# Substitutions in a nanobody against an FtsZ C-terminal domain-containing protein

The target was the cell division protein FtsZ C-terminal domain-containing protein from Arcobacteraceae.

Target sequence: MSLDTAKNDLQDLQTILSKIGRVAGYVKVFNVEDNITSDIQKEFSNEVKSAKGIYLEFEILPTSSIVAVNDVMCFINNNIDENCEVIFTTQTNEDLPQNSIKCKILFTGLV

Starting nanobody (VHH), numbered sequentially rather than by an antibody scheme: QLQLVESGGGLVQAGGSLRLSCTASGRTLTMGWFRQGPGKEREFVASISRSGGSIYYADSVKGRFTISRDNAKNTLYLQMNSLKSEDTAVYYCAKIASYSGLYPPTSPNFVNVWGKGTRVTVSS

The two are predicted to dock like this:
Amino acid sequence: MSLDTAKNDLQDLQTILSKIGRVAGYVKVFNVEDNITSDIQKEFSNEVKSAKGIYLEFEILPTSSIVAVNDVMCFINNNIDENCEVIFTTQTNEDLPQNSIKCKILFTGLV
Amino acid sequence: QLQLVESGGGLVQAGGSLRLSCTASGRTLTMGWFRQGPGKEREFVASISRSGGSIYYADSVKGRFTISRDNAKNTLYLQMNSLKSEDTAVYYCAKIASYSGLYPPTSPNFVNVWGKGTRVTVSS
Repeated sequence: MSLDTAKNDLQDLQTILSKIGRVAGYVKVFNVEDNITSDIQKEFSNEVKSAKGIYLEFEILPTSSIVAVNDVMCFINNNIDENCEVIFTTQTNEDLPQNSIKCKILFTGLV
Repeated sequence: QLQLVESGGGLVQAGGSLRLSCTASGRTLTMGWFRQGPGKEREFVASISRSGGSIYYADSVKGRFTISRDNAKNTLYLQMNSLKSEDTAVYYCAKIASYSGLYPPTSPNFVNVWGKGTRVTVSS
């Protein structure tokens, strides 16, 4: 299982990173009560609709709720093209400020 | 448009078996099954990565259900054995965001495309 799982993760990531086109994204730290979805819409509304691949990584405190992660993923999945391929991860980061979430987004295959 | 079409639902006696199929009109990475019982919300059943290396099951179906796929046919399968009355539901094929890390993609919020559903009724 572990070797096959590692290969699968690499193949999925390669699929997203190999999309031909421009890339865009950011790394940003939010308070968990911020409207993260609105920030992504402000910065990337065209990219969300046109990307062929999206990589998202969320870093949270070990004690944190995943509600903010669910909200962002609901927004992404409701606004992307049906052929857009999405990978997301959630990892812990003990060094984050209290009540914060770090969001890393990469859009690939942009026109 | 990516389309997902399920088949194989029906009426079955408790303890029996059914095999569900889902044909996708195009290439997908992670696929899975959700179900919605009477008066309940849609719940995760199982998911599988394109290579078959990452497979997750809901606790309620572990050991009884097996998810698989045939990428040459763009087809996802769910083999359901030892069926119970609580397995009665509409079963939905889903294209799910591919997950890596600590949490399997069990929330419906991670679904981009839903199939039309196929009904499974388990009688006692």

All structures and binding outcomes here were computed, with no experimental measurement behind them.

## Trial 1: K95H

K95H sharply decreased predicted affinity relative to the starting design, the initial parent sequence. From the base of the binder's CDR3, Lys95 had hydrogen-bonded to the backbone of Glu82 and Cys84 in a target loop. With histidine, the complex could not be modelled reliably. Lysine's long, flexible chain probably brought its charged amine to backbone carbonyls that a shorter, mostly neutral ring would serve poorly. Lys95 was retained.

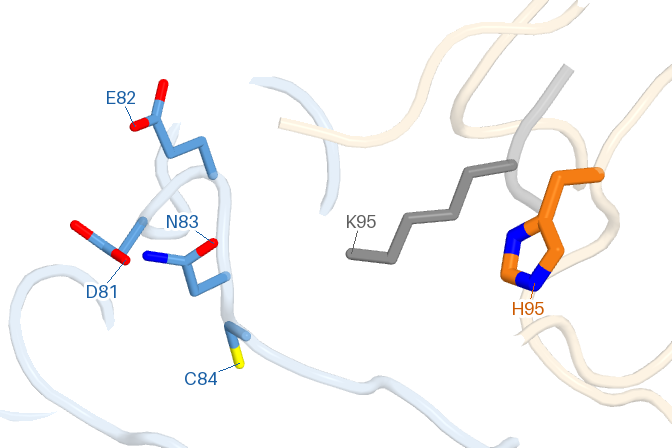
K95H near target Asp81, Glu82, Asn83 and Cys84, with the old side chain in gray, the new one in orange and target residues in blue. Dashes in these pictures mark polar contacts in a single prediction; the text goes by what most predictions agree on, which may be fewer bonds.

## Trial 2: L29R

L29R was predicted to diminish binding greatly. Leu29, in the binder's CDR1, had rested against target Asp12 and Thr15 on a helix and Glu85 on a strand. Those acids might seem to invite arginine, but the variant had no dependable binding geometry. The spot may have suited a compact nonpolar group lying along the carbon portions of these side chains. The parent sequence kept leucine.

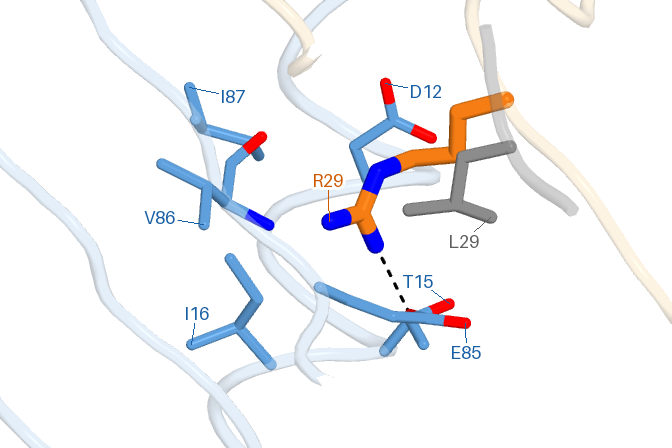
L29R among target Asp12, Thr15, Ile16, Glu85, Val86 and Ile87.

## Trial 3: S49G

With S49G, predicted affinity stayed about the same. Neither serine nor glycine at this CDR2 position held a lasting contact with the target, so removing the side chain apparently cost little. A hydrogen bond appeared between binder Ser54 and target Asn8 without a net benefit, and the substitution was not kept.

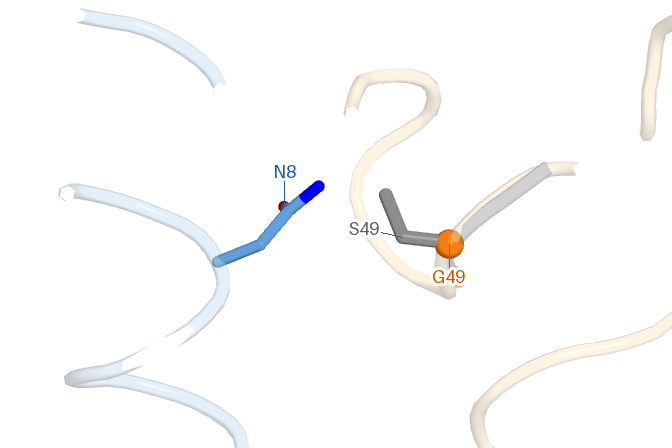
S49G shown with target Asn8.

## Trial 4: Y103I

Y103I was expected to leave affinity essentially unchanged. In the binder's CDR3, Tyr103 had leaned on target Ile66, while isoleucine touched Ile66, Val69 and Thr90. This largely nonpolar patch seemed to accept either an aromatic or an aliphatic partner. Tyr103 stayed in the parent sequence.

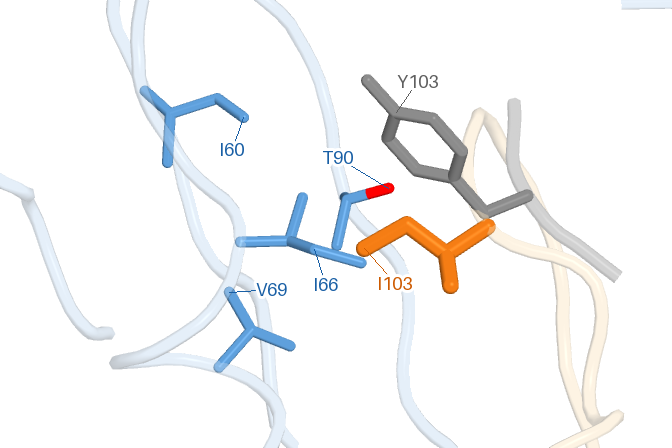
Y103I beside target Ile60, Ile66, Val69 and Thr90.

## Trial 5: P105M + V111Y

Predicted affinity decreased steeply with P105M + V111Y. Within CDR3, binder Pro105 had lain against target Phe88, and binder Val111 had only grazed target Asn77. The variant gave no trustworthy arrangement from which to read new contacts. Losing proline's rigidity or adding tyrosine's bulk could have disturbed the loop, but the two effects could not be separated. Both substitutions were dropped.

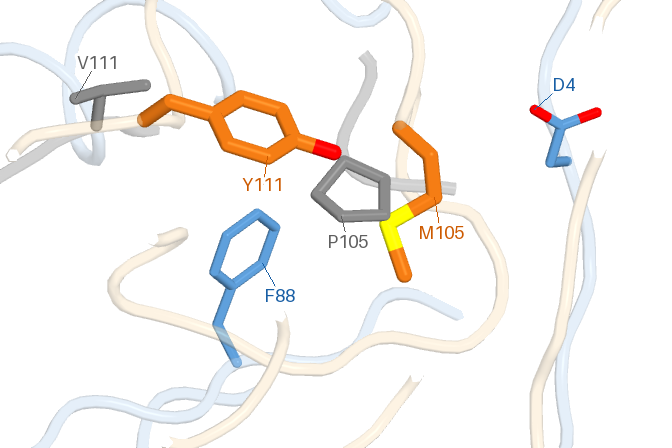
P105M + V111Y with target Asp4 and Phe88.

## Trial 6: L102P

L102P was predicted to boost binding. Binder Leu102 had made only glancing contact with target Thr90 and Thr92, and proline merely brushed Thr90. The gains came nearby in CDR3: binder Tyr99 now packed against and hydrogen-bonded to target Thr90, and binder Ser100 formed a hydrogen bond to target Asp9.

Because proline restricts backbone rotation, it may have held the loop in a shape that presented its neighbors better. This variant became the parent sequence.

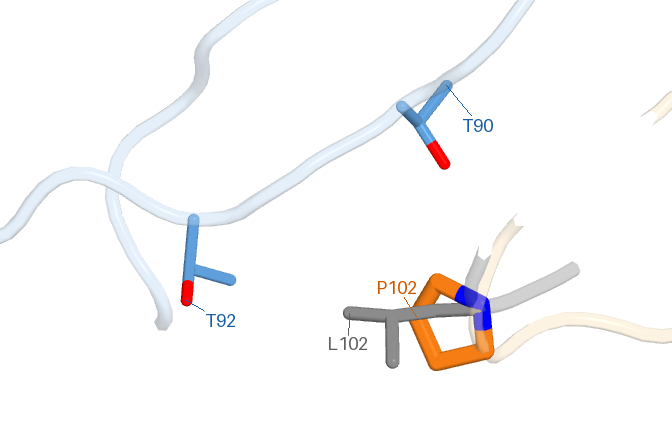
L102P near target Thr90 and Thr92.

## Trial 7: S98T

Predicted affinity increased with S98T. Binder Ser98 had paired with the target strand through backbone hydrogen bonds to Val86 and Phe88, while resting against Ile87. Threonine preserved all of this, though it gave up serine's hydrogen bond to target Asp12.

The contacts alone did not explain the gain. Threonine's β-branched side chain favors an extended backbone, which may have steadied the strand pairing. S98T was carried forward.

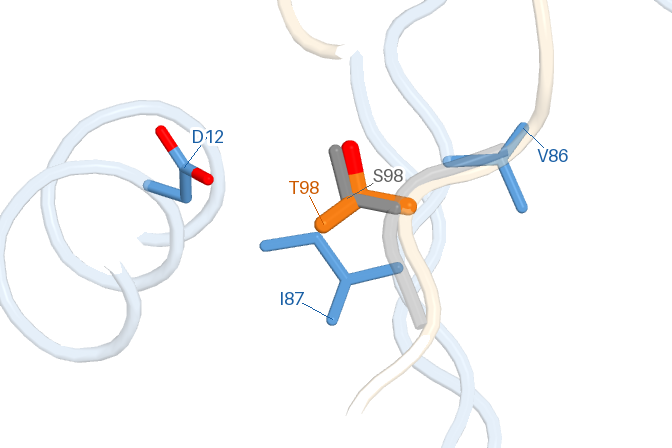
S98T alongside target Asp12, Val86 and Ile87.

## Trial 8: L29N + V113Y

L29N + V113Y was expected to reduce affinity substantially. In the parent sequence, binder Leu29 touched target Asp12, Glu85 and Ile87. Asparagine instead touched Thr15 and Glu85, with a backbone hydrogen bond to the latter. At the end of CDR3, binder Tyr113 met target Glu82 as valine had.

Some contacts appeared elsewhere, but binder Tyr99 lost its packing against target Thr90, and binder Asn112 lost its hydrogen bond to the backbone of target Asn77. Removing nonpolar surface at position 29 was a plausible cause, although the tyrosine could also have been responsible. Neither substitution was kept.

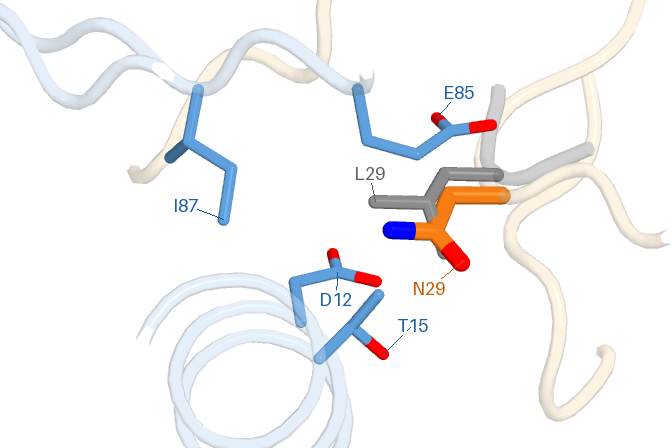
L29N among target Asp12, Thr15, Glu85 and Ile87.

## Trial 9: R50W

R50W decreased predicted affinity. Both arginine and tryptophan at this CDR2 position only skimmed target Asp12, and binder Arg27 gained a hydrogen bond to target Thr15, so direct contacts did not account for the loss. Arginine may have offered longer-range attraction to the acidic helix. It remained in the parent sequence.

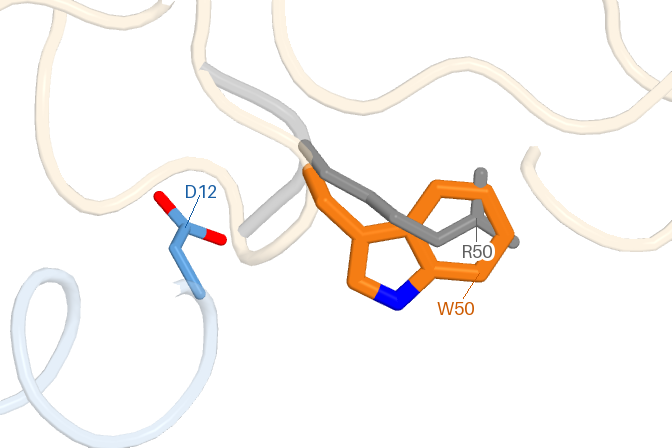
R50W next to target Asp12.

## Trial 10: L29I + T98V

Together, L29I + T98V were predicted to diminish binding markedly. Binder Ile29 still touched target Asp12 and Glu85 but traded Ile87 for Thr15. Binder Val98 retained the strand pairing and the contact with target Ile87. Further along, binder Ser100 gained a backbone hydrogen bond with target Thr90, while binder Tyr99 lost contact with target Thr89.

These modest shifts did not readily explain so large a loss. Leucine's shape, threonine's hydroxyl or both may have mattered, despite how conservative the substitutions looked. The pair was discarded.

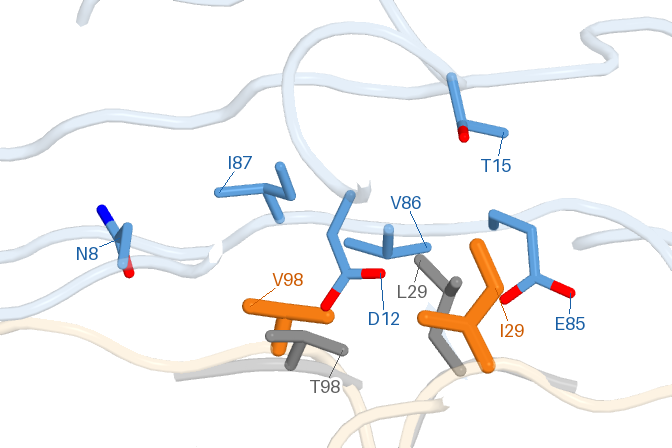
L29I + T98V with target Asn8, Asp12, Thr15, Glu85, Val86 and Ile87.

## Trial 11: A97S

A97S was expected to enhance affinity. Binder Ala97, just before the paired stretch of CDR3, had nestled against target Val86 and Phe88. Serine kept both contacts and added a hydrogen bond to Asn77 on a target helix. Binder Arg27 also gained one to target Thr15. The hydroxyl probably helped by reaching a polar partner while adding very little volume. Ser97 joined the parent sequence.

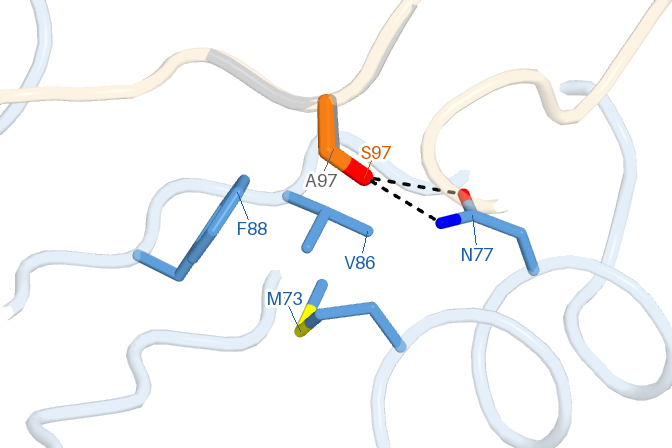
A97S amid target Met73, Asn77, Val86 and Phe88.

## Trial 12: N109D

N109D made no appreciable difference to predicted affinity. Like asparagine, aspartate at this CDR3 position lay against target Cys74 and hydrogen-bonded through its backbone to target Asn77. Neither interaction required the side-chain amide, which likely explained the tolerance. The parent sequence was unchanged.

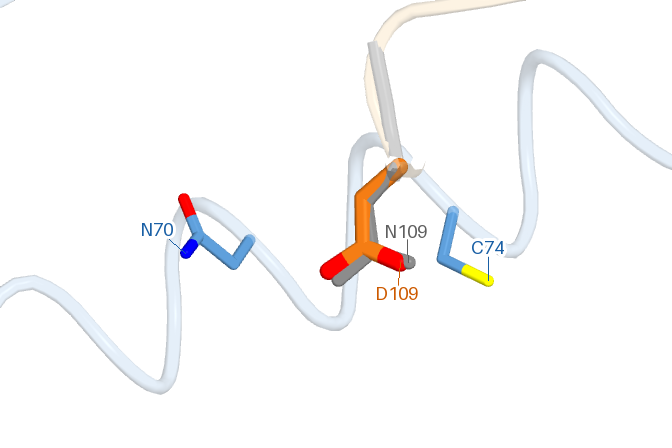
N109D beside target Asn70 and Cys74.

## Trial 13: S97F

S97F brought a large decrease in predicted affinity. The ring touched target Met73, Asn77 and Ile80 as well as Val86 and Phe88, but serine's hydrogen bond to Asn77 disappeared. Nearby contacts were rearranged: binder Phe110 left target Asn70, and binder Asn112 lost its packing against target Asn77 and its bond to that residue's backbone. New hydrogen bonds to Asn77 from binder Val111 and Asn112 did not compensate.

The ring probably crowded the space between the target's helix and strand, so touching more residues did not mean a better fit. Ser97 was retained.

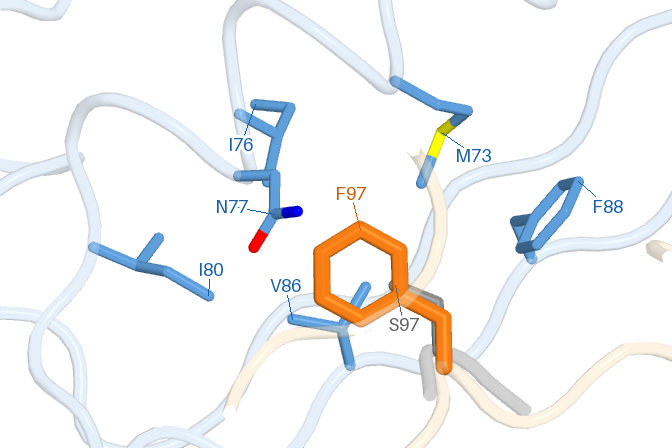
S97F amid target Met73, Ile76, Asn77, Ile80, Val86 and Phe88.

## Trial 14: S49R

Predicted affinity held roughly steady with S49R. Binder Ser49 had by now come into marginal contact with target Asp12, and arginine formed salt bridges with both Asp9 and Asp12. Meanwhile, binder Arg27 lost its hydrogen bond to target Thr15. The cost of desolvating charges and ordering a flexible side chain may have cancelled the attraction. S49R was not adopted.

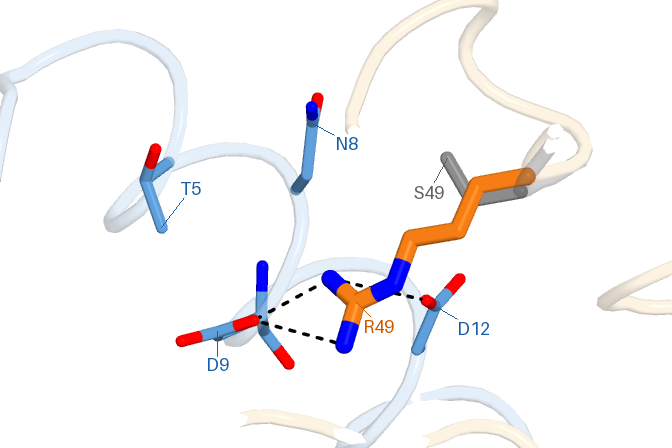
S49R near target Thr5, Asn8, Asp9 and Asp12.

## Trial 15: S54T + F110Y

S54T + F110Y was predicted to boost binding. In CDR3, binder Phe110 had sat against target Asn70, Met73 and Phe88. Tyrosine preserved that packing and added a hydrogen bond to Asn70 and a backbone hydrogen bond to target Asn77. Binder Tyr103 also reached target Ile60. In CDR2, position 54 only exchanged faint contacts with target Thr5 and Asp9 for one with Asn8.

Tyrosine seemed the likelier contributor, since its ring and hydroxyl suited a nonpolar patch with a polar rim, but neither substitution was tested alone. Both entered the parent sequence.

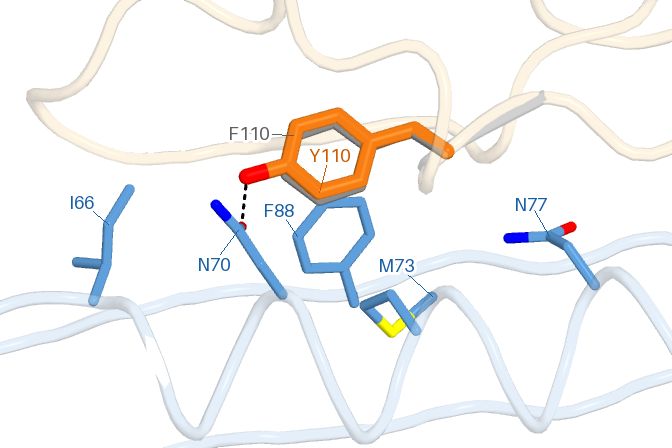
F110Y among target Ile66, Asn70, Met73, Asn77 and Phe88.

## Trial 16: S97L

S97L was expected to reduce affinity severely. Leucine touched target Asn77, Val86 and Phe88 but could not replace serine's side-chain hydrogen bond. Although binder Val111 gained a backbone bond to target Asn77, binder Leu2 and Tyr103 lost packing against target Glu82 and Ile60, respectively, and binder Ser51 lost a hydrogen bond to target Asn8. As with phenylalanine, excess bulk probably compounded the missing hydroxyl. The parent sequence kept serine.

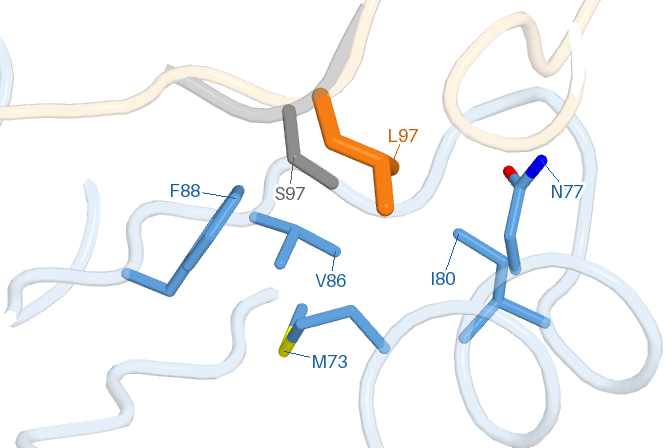
S97L amid target Met73, Asn77, Ile80, Val86 and Phe88.

## Trial 17: N109M

N109M left predicted affinity about where it was. Binder Met109 kept the contact with target Cys74 and the backbone hydrogen bond to target Asn77, and also reached target Asn70. Together with the aspartate result, this suggested that side-chain identity mattered little here. The substitution was not carried forward.

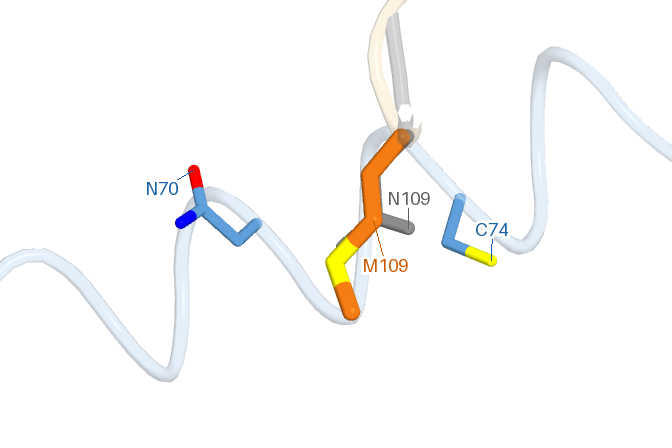
N109M beside target Asn70 and Cys74.

## The final design

The best design carried S54T + A97S + S98T + L102P + F110Y, and its predicted affinity was far higher than that of the starting nanobody.

Final sequence: QLQLVESGGGLVQAGGSLRLSCTASGRTLTMGWFRQGPGKEREFVASISRSGGTIYYADSVKGRFTISRDNAKNTLYLQMNSLKSEDTAVYYCAKISTYSGPYPPTSPNYVNVWGKGTRVTVSS

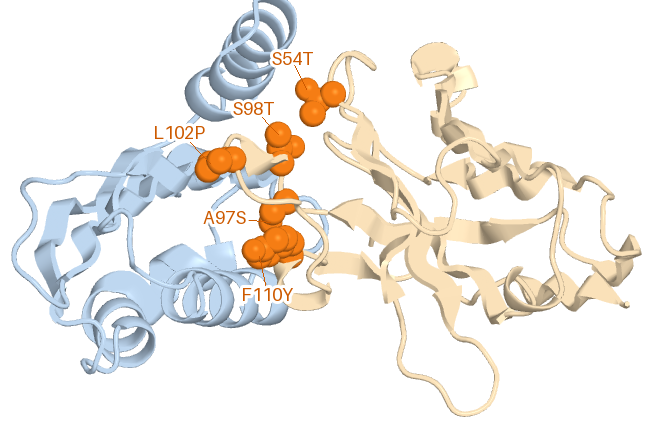
The whole final complex, with the target in pale blue, the binder in pale orange and side chains that differ from the start as orange spheres.

## What the predictions favored

The modelled interface centered on binder residues 98 and 100 pairing, backbone to backbone, with target Val86, Phe88 and Thr90, while binder Tyr99 packed along the same strand. Around this core, the predictions favored a small hydrogen-bonding serine at binder position 97, threonine at 98 and proline at 102. Tyrosine at 110, favored together with threonine at 54, supplied aromatic packing and a hydrogen bond to target Asn70.

The predictions also favored keeping the binder's long, charged Lys95 against the target loop, nonpolar Leu29 between helix and strand, and Arg50 near the acidic helix. Binder Arg27 formed a salt bridge with target Glu85 but was never varied. Binder positions 49, 103 and 109 tolerated the alternatives tried, without benefiting from the extra salt bridges or packing.

The changes predicted to be most clearly worth avoiding were bulky residues at 97, histidine at 95, arginine at 29 and, less severely, tryptophan at 50. P105M + V111Y, L29N + V113Y and L29I + T98V were also strongly disfavored, although that evidence applied only to the pairs.